# Fitting an antibody to a charged surface on an AMP-dependent synthetase/ligase

This site mixes arginines and lysines with acidic residues and a proline-containing loop. A binder has to cover the nonpolar patches while giving nearby charges partners that make up for the water they lose. The target is a Pseudomonadota AMP-dependent synthetase/ligase domain-containing protein, possibly just one domain of it, and the binder is an antibody Fv.

Target sequence: MTETQAGIYTRPGDALDAAANGAGRPGPGTEVRTVDAEGRRCAAGEEGELQVRGCLLFPGFFDNAEANQAAFTPDRWYRTGDLATMDAAGNVAITGRNKDIINRGGVKFNPRDVEDLLDSHPKILQSAIVPMPDPVLGERACCFVTLRPGAVRLALEEVTEFLLQHNIAKTKLPERLVIVAEMPLTPTRKIIKGRLKLPA

Starting Fv: VH: EVQLVQSGAEVKKPGESLRISCKGSGYTDTDDYISWVRQMPGKGLEWMGRIDLEDSDINYSPSFQGHVTLSADKSISTAYLQWSSLKASDTAIYYCARENQVSPEGLESWGQGTLVTVSS VL: DIQMTQSPSSLSASVGDRVTITCRASQSFDDELNWYQQKPGKAPKLLIYATSYLQSGVPSRFSGRLSGTDFTLTISSLQPEDFATYYCQQDDGYTETFGQGTKVEIK

The two are predicted to dock like this:
């Protein structure tokens, strides 16, 4: 009964879609929420999984119970696979994707905070942190960077020291560093993490 | 202007091996992926996997992992699709398609297709 | 494990009609969805990349957009040469997935 004025911010290229549905707000009959790892509704400004419910949504995958269980909560919220924040006015900002979450030994984090901080490093032009499979921890963080003009090298220890100086938790530190000449980019200039090639 | 030319149609028996090819000309460079796409008779398109022509790094579709082998020879701008033991269910048209690895704009160029018929 | 569902699987329409084809993924993605046209006996042809960018040489009657969770391909005024099967395709950076296709038949 609480009228949540949820704004749906799709990704930074979605202005056309927002206009079709009223400027990033859900249309009539659509509800949105963000939930934490325990399934509880996030507070305003807290990052969580974006979920959608309403009569305009796709009702499910025909004859595919596994896909439906993966796509919907028991109370029939569609799991978008996006991470988002909602403000007190109900505006939604997409902050990442669930598949980009690093799960290192059960400790899950969105690498965006680390990436945003690395963008301020004097040698780093672009950064992208991806999960690297690990037989013990499940995943470890691998950091890809491009260097600013004039920088010739960068060591992993420089990166981790910088992050520690800026209070990044040790569990969020990259464990591999790969310097690349260029990032694979979408036409909208977003880094395509899945095309980054993990080191041997 | 980029062209992909595939090897000719094949008629095979179950259990035989086969390798088909996709040769690029024009602007094939170090940033190219070549994808392979299966189309069974009367059916839709199925992405099988792709290979980086420069370093032979491969991504397989889970449905095709272990069932086919992709390879490439960058010196002649050629990608290959190979079966060690064909099945009747491998009867299909196989397309190769090209996209740029670092600035992708979809599967921009397609080969003409190779019909593979597997029957006793 | 991305699945793409196209709707409808087939349709019949007259020349001049507005036609809309919908594609939905099992999970939300970046707006990196492509559309292809395939005529009988021919290789597929890229029409639209990154949701809404027209490939060079594609007529302006074709358009694409994302609305909510649905990607749509629209032909604003159907022409005789538009009789074909249309596929959506998404690339998550690791693997690519095609929809099952929509056959457009001209009455």
């Amino acid at each position: 009964m609480t009228e949540t004025q949820a704004g749906i911010y799709t990704r930074p290229g979605d202005a056309l879609d927002a206009a079709a549905n009223g400027a990033g707000r859900p249309g009539p009959g659509t509800e949105v929420r963000t939930v934490d790892a325990e399934g509880r509704r996030c507070a305003a400004g807290e990052e969580g999984e974006l979920q959608v419910r309403g009569c305009l949504l796709f009702p499910g995958f025909f004859d595919n119970a596994e896909a439906n269980q993966a796509a919907f909560t028991p109370d029939r919220w569609y799991r978008t696979g996006d991470l988002a924040t909602m403000d007190a006015a109900g505006n939604v900002a997409i902050t990442g994707r669930n598949k980009d979450i690093i799960n290192r030994g059960g400790v899950k984090f969105n690498p965006r905070d680390v990436e945003d901080l690395l963008d301020s490093h004097p040698k780093i032009l672009q950064s992208a942190i991806v999960p690297m499979p690990d037989p013990v921890l499940g995943e470890r963080a691998c950091c890809f960077v491009t260097l600013r003009p004039g920088a010739v090298r960068l060591a992993l220890e420089e990166v981790t020291e910088f992050l520690l100086q800026h209070n990044i938790a040790k569990t969020k530190l990259p464990e591999r560093l790969v310097i690349v000449a260029e990032m694979p980019l979408t036409p909208t200039r977003k880094i395509i993490k899945g095309r980054l090639k993990l080191p041997a | 202007e980029v062209q992909l030319v595939q090897s000719g149609a094949e008629v095979k028996k179950p259990g035989e091996s086969l390798r088909i090819s996709c040769k690029g000309s024009g602007y094939t460079d170090t940033d190219d992926y070549i994808s392979w796409v299966r189309q069974m008779p009367g059916k839709g398109l199925e992405w099988m996997g792709r290979i980086d022509l420069e370093d032979s790094d491969i991504n397989y579709s889970p449905s095709f992992q272990g069932h086919v082998t992709l390879s490439a020879d960058k010196s002649i701008s050629t990608a290959y699709l190979q079966w060690s033991s064909l099945k009747a269910s491998d009867t299909a048209i196989y397309y190769c398609a090209r996209e740029n690895q670092v600035s992708p704009e979809g599967l921009e160029s397609w080969g003409q297709g190779t019909l593979v018929t597997v029957s006793s | 494990d991305i699945q793409m569902t196209q709707s409808p699987s087939s349709l019949s329409a007259s020349v001049g009609d507005r036609v809309t084809i919908t594609c939905r993924a099992s999970q939300s993605f970046d707006d990196e969805l492509n559309w292809y046209q395939q005529k009988p006996g021919k290789a597929p042809k890229l029409l639209i990349y990154a949701t809404s960018y027209l490939q060079s040489g594609v007529p302006s009657r074709f358009s694409g957009r994302l609305s909510g969770t649905d990607f749509t391909l629209t032909i604003s005024s159907l022409q005789p040469e538009d009789f074909a099967t249309y596929y959506c395709q998404q690339d998550d950076g690791y693997t690519e997935t095609f929809g099952q296709g929509t056959k457009v038949e001209i009455k």

HC and LC denote the heavy and light chains, each numbered sequentially. All structures and binding outcomes here are computed, not measured.

At the start, HC E99 and LC D91 form salt bridges with target R195, which sits in a helix. HC D52 and D55 pair with target K197, and LC D30 with target R97. CDR-H3 lies along the target loop running from E182 to P187. Each trial modifies the current lead and is compared with it, and changes carry forward only when the lead is replaced.

## Trial 1

HC D52E with LC G93N ranks far lower, and no reliable pose emerges. The pair lengthens a CDR-H2 acid that bridges to target K197 and adds a side chain where CDR-L3 skims target I192, G194 and R195. Either poor reach or crowding could be responsible.

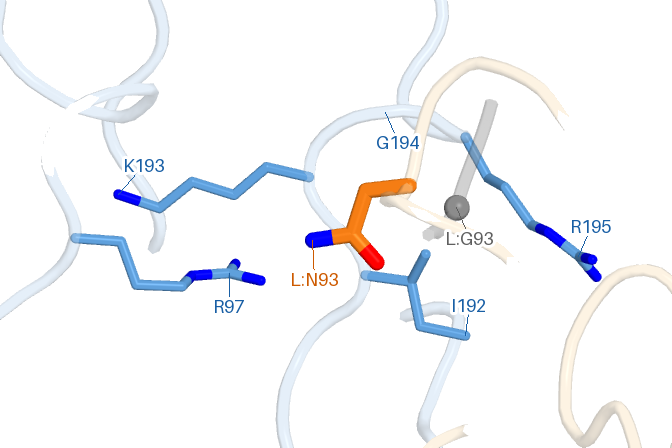
LC G93N near target I192, G194 and R195, with the old side chain gray, the new one orange and target residues blue. In every panel, a dashed line is a polar contact in that particular model; the discussion ignores those that don't recur across predictions.

## Trial 2

HC R50K and D52S are predicted to diminish binding greatly, leaving the placement uncertain. Lysine preserves the positive charge near target R195, while serine cannot supply the salt bridge to target K197. The charge balance of CDR-H2 probably suffers.

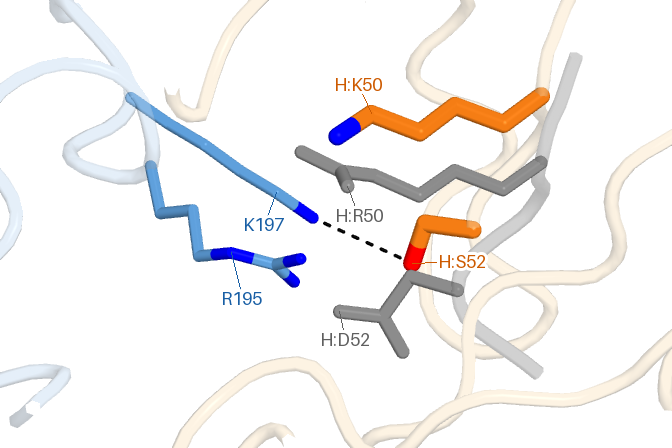
HC R50K and D52S with target R195 and K197.

## Trial 3

With LC S28V and D31K, the ranking is essentially unchanged and the lead stays. The pose shifts, and LC residue 28 trades its backbone hydrogen bond with target T80 for one with D82. LC K31 only grazes target D17. LC D92 gains a salt bridge to target K99 and LC F29 meets target R97, but LC Q3 loses its hydrogen bond to target N64. Gains and losses seem to cancel.

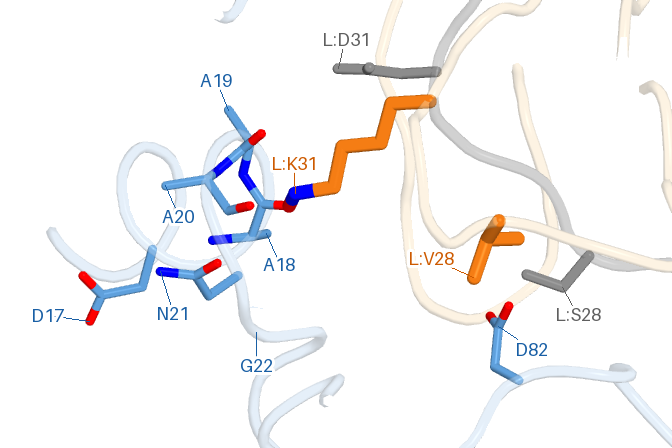
LC D31K and S28V with target D17 to G22 and D82.

## Trial 4

HC V102R plus LC F29Y is expected to reduce affinity sharply, and the complex cannot be modelled with confidence. HC V102 rests against target E182 and shares a backbone hydrogen bond with L185, whereas LC F29 scarcely reaches target R11. Arginine might look like a partner for that glutamate, but nothing here shows such a pair forming.

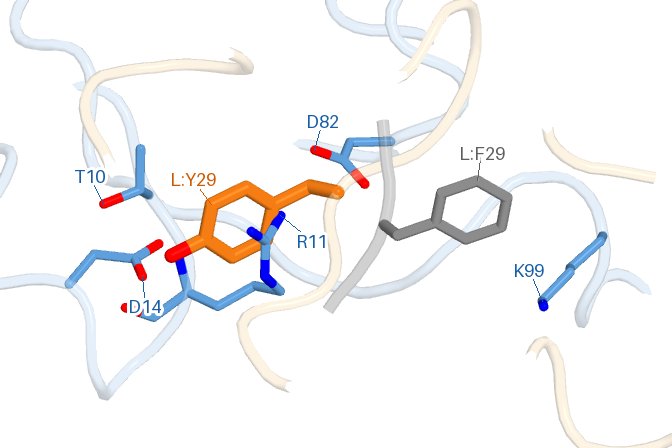
LC F29Y laid onto the earlier pose, near target R11, D14 and D82.

## Trial 5

Combining HC D55L, N100D, V102A and P104T ranks far lower, without a dependable pose. This removes an acid paired with target K197 and alters CDR-H3 where it meets target E182, I192 and R195. No single change can be blamed.

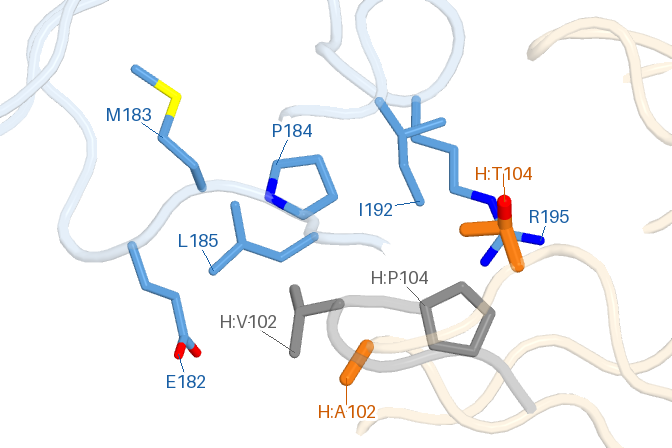
HC V102A and P104T laid onto the earlier pose, with target E182 to L185, I192 and R195.

## Trial 6

LC D30E and G93T are predicted to destabilize the complex severely, and its geometry becomes uncertain. Glutamate retains the charge that paired with target R97 but extends it farther. Threonine puts a branched side chain close to target G194, again raising the possibility of crowding.

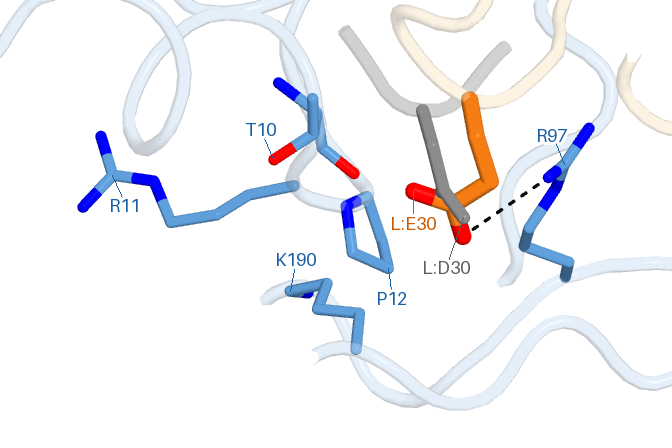
LC D30E with target R11, R97 and K190.

## Trial 7

The variant carrying HC D31E and S103G is predicted to bind much more weakly, with no convincing pose. HC D31 already sits near the like charge of target E182, and a longer acid could worsen the repulsion. HC S103 only brushes target L185, but glycine might loosen CDR-H3.

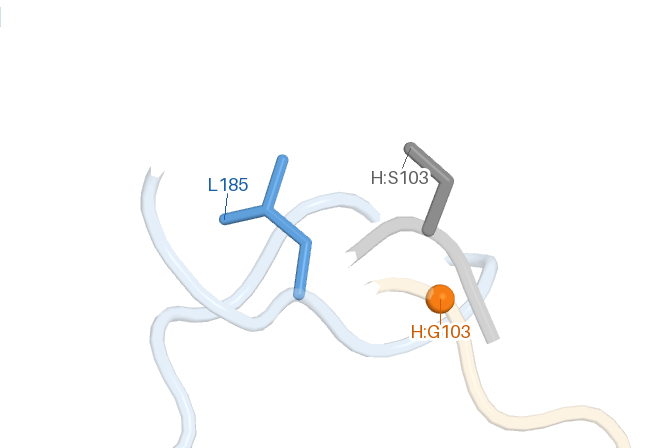
HC S103G beside target L185.

## Trial 8

HC D52W with LC G93E ranks far lower and fails to settle into a credible pose. Tryptophan gives up the salt bridge to target K197, and glutamate adds bulk and charge near target R195. Every replacement at either position has now fared badly, suggesting a need for the short acid and the glycine, though neither was changed alone.

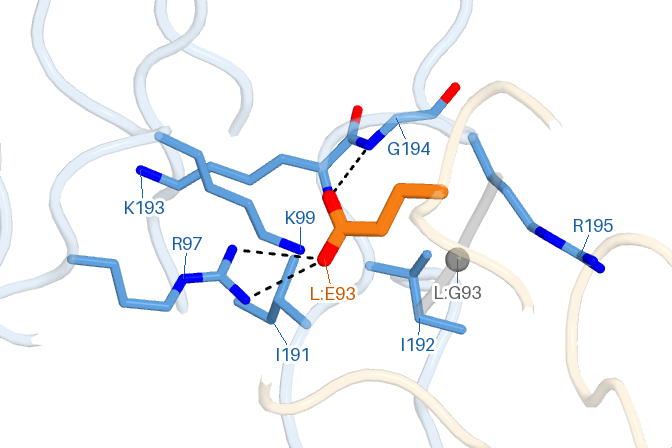
LC G93E with target R97, K99 and I191 to R195.

## Trial 9

HC V102M and E105L are predicted to boost binding, and this design becomes the current lead. In a shifted pose, methionine keeps the backbone hydrogen bond to target L185 and extends its packing from E182 to M183 and P184. Leucine lies against target P187, where the glutamate had no consistent contact. Better nonpolar coverage of this loop is a plausible reason, and either change could supply it.

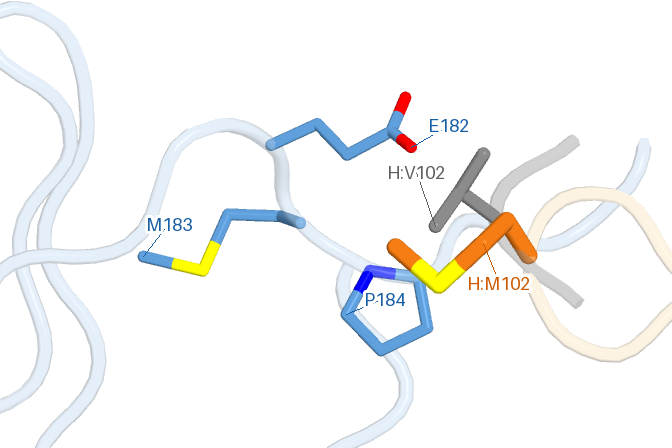
HC V102M with target E182, M183 and P184.

## Trial 10

Adding HC L105F and LC D92L is expected to reduce affinity greatly, and no trustworthy pose results. Phenylalanine may be too bulky where leucine met target P187. LC D92 hydrogen-bonds to target K99 through backbone, which leucine could preserve, but its charge beside that lysine is lost.

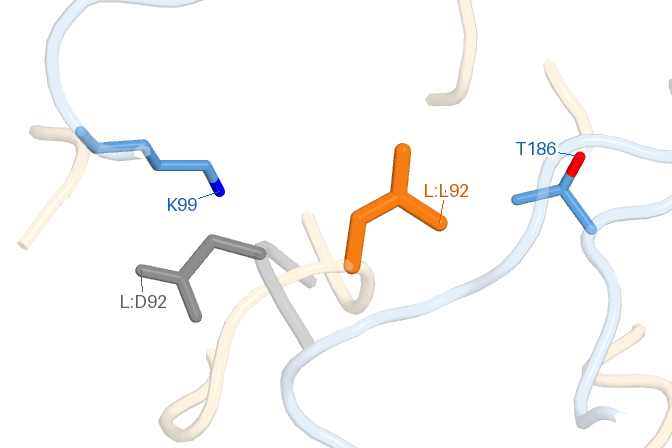
LC D92L laid onto the earlier pose, with target K99 and T186.

## Trial 11

LC Q27Y with D30Q ranks higher and takes over as the current lead. LC Q27 had little contact with target Y78 and T80, whereas the tyrosine packs against R97. LC residue 30 surrenders salt bridges to target R97 and K99 for a backbone hydrogen bond to K190.

As the pose shifts, LC D92 forms a salt bridge with target K99 and a backbone hydrogen bond to R97. LC F29 reaches target I94, while LC S28 loses its hydrogen bonds to target T80. The new arrangement apparently more than repays the lost contacts.

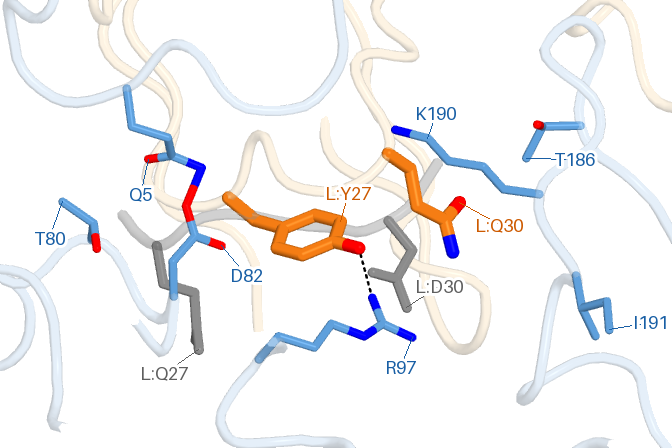
LC D30Q and Q27Y with target T80, D82, R97 and K190.

## Trial 12

HC N100S, Q101K and P104A, together with LC Q30D, are predicted to diminish binding. HC residues 100 and 101 keep their backbone hydrogen bonds to target R195. HC A104 exchanges packing on target I192 and R195 for a backbone hydrogen bond with L185, and LC D30 hardly reaches target K190. The shifted pose also separates HC L105 from target P187 and LC F29 from target I94. The cause cannot be pinned on one change.

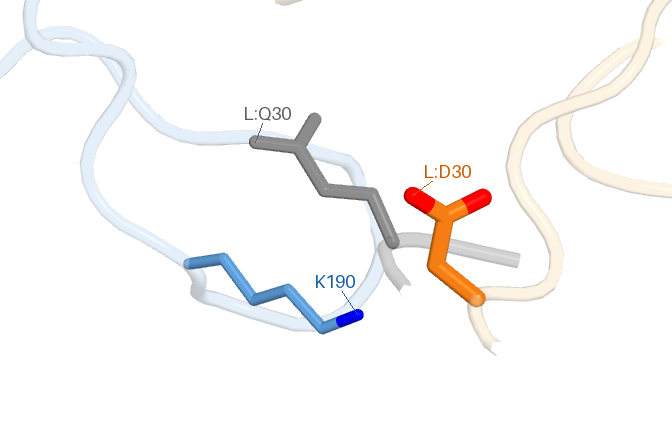
LC Q30D beside target K190, with the old binder laid onto the new pose.

## Trial 13

HC E99F and N100P rank far lower, with the binding mode left unresolved. Phenylalanine removes a salt bridge to target R195, and proline constrains a backbone that hydrogen-bonds to the same residue. Both could undermine the hold on that arginine.

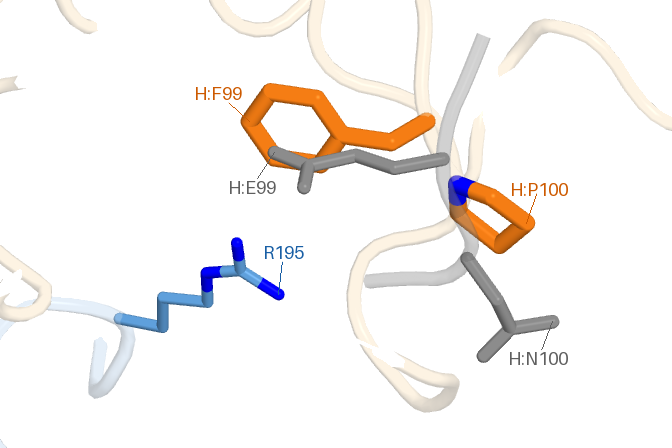
HC E99F and N100P beside target R195.

## Trial 14

A design with HC D32F and P104A plus LC Y27Q and E32V is predicted to bind more tightly and becomes the current lead. The restored LC Q27 hydrogen-bonds to target K99 in place of the tyrosine's packing on R97. LC V32 still rests on target T186 but loses the glutamate's hydrogen bonds to T186 and T188. HC A104 makes only glancing contacts, and HC residue 32 has no persistent contact before or after.

The pose moves again, adding hydrogen bonds from HC S103 to target R195, through backbone, and from LC S28 to target D82. LC S26 meets target F61, while HC L105 leaves target P187 and LC F29 leaves target I94. These contacts do not fully explain the gain, and HC P104A also appeared in a lower-ranking design.

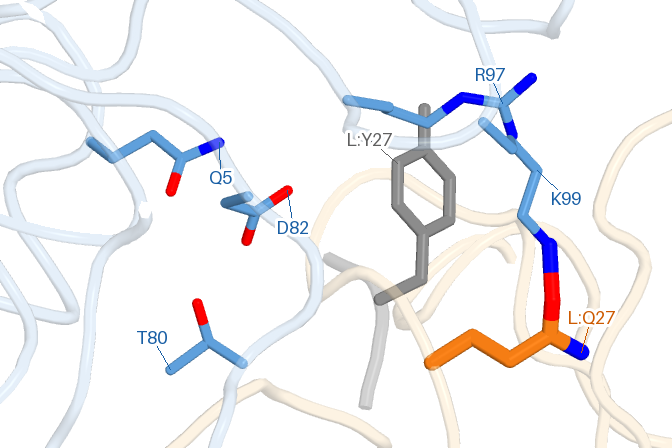
LC Y27Q with target T80, D82, R97 and K99.

## Trial 15

HC M102F with LC Y49K is predicted to destabilize the complex substantially. Phenylalanine retains the backbone hydrogen bond to target L185 and the packing on E182 and P184, but misses M183. Lysine gives up the tyrosine's contact with target P187. Elsewhere, packing on target F61 and K99 is lost. Thinner coverage of the target loop may contribute.

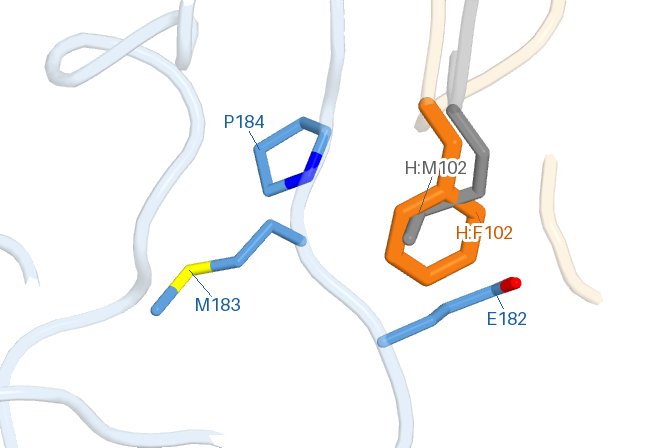
HC M102F with target E182, M183 and P184.

## Trial 16

LC S28H, F29D, D91G and E96D together rank far lower. In a shifted pose, LC H28 loses serine's contacts with target D82 and R97. LC D29 gains a salt bridge to target K190 but abandons phenylalanine's packing on L16 and T80. LC G91 forfeits the salt bridge to target R195, and LC D96 loses a marginal contact there. The new ion pair seems poor compensation.

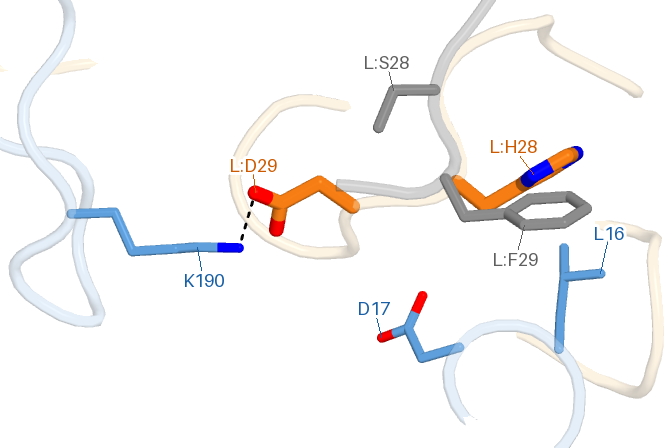
LC F29D and S28H with target L16, D17 and K190, with the old binder laid onto the new pose.

## What this target wants

The best design comes from trial 14 and ranks far higher than the start, with a confidently predicted interface. It carries HC D32F, V102M, P104A and E105L, and LC D30Q and E32V.

Final Fv: VH: EVQLVQSGAEVKKPGESLRISCKGSGYTDTDFYISWVRQMPGKGLEWMGRIDLEDSDINYSPSFQGHVTLSADKSISTAYLQWSSLKASDTAIYYCARENQMSALGLESWGQGTLVTVSS VL: DIQMTQSPSSLSASVGDRVTITCRASQSFQDVLNWYQQKPGKAPKLLIYATSYLQSGVPSRFSGRLSGTDFTLTISSLQPEDFATYYCQQDDGYTETFGQGTKVEIK

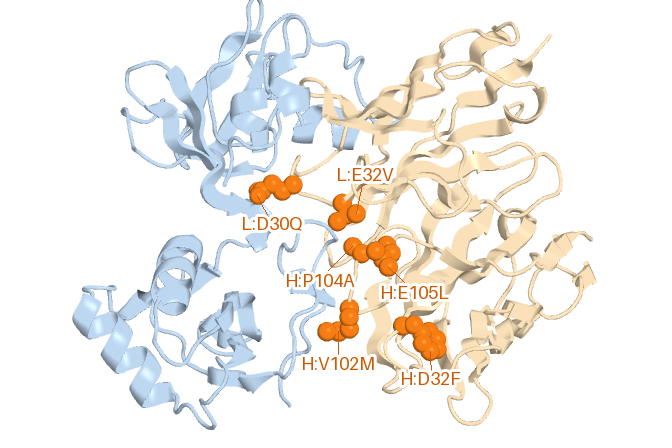
The final complex, with the target pale blue, the binder pale orange and side chains that differ from the start as orange spheres.

The predictions favor acids facing the target's basic residues: HC E99 and LC D91 at R195, HC D52 and D55 at K197, LC D92 at K99, and LC D31 at R97. CDR-H3 adds backbone hydrogen bonds to target R195, and HC Y33 packs against it.

Along the target loop, they favor a flexible nonpolar side chain at HC 102, where methionine spans target E182 to P184, and LC Y49, A50 and Y53 around target P187. In CDR-L1, neutral polar S28 and Q30 hydrogen-bond to target D82, while aromatic F29 covers target L16 and T80.

Because changes always came in groups, the cautions are inferences. The predictions argue against removing the acids at target R195, K197 or K99, replacing LC G93, stiffening CDR-H3 at HC 100, or stripping aromatic packing from LC 29 and 49. Even lengthening an aspartate to glutamate appears only in much lower-ranking designs, so matching charge alone seems insufficient.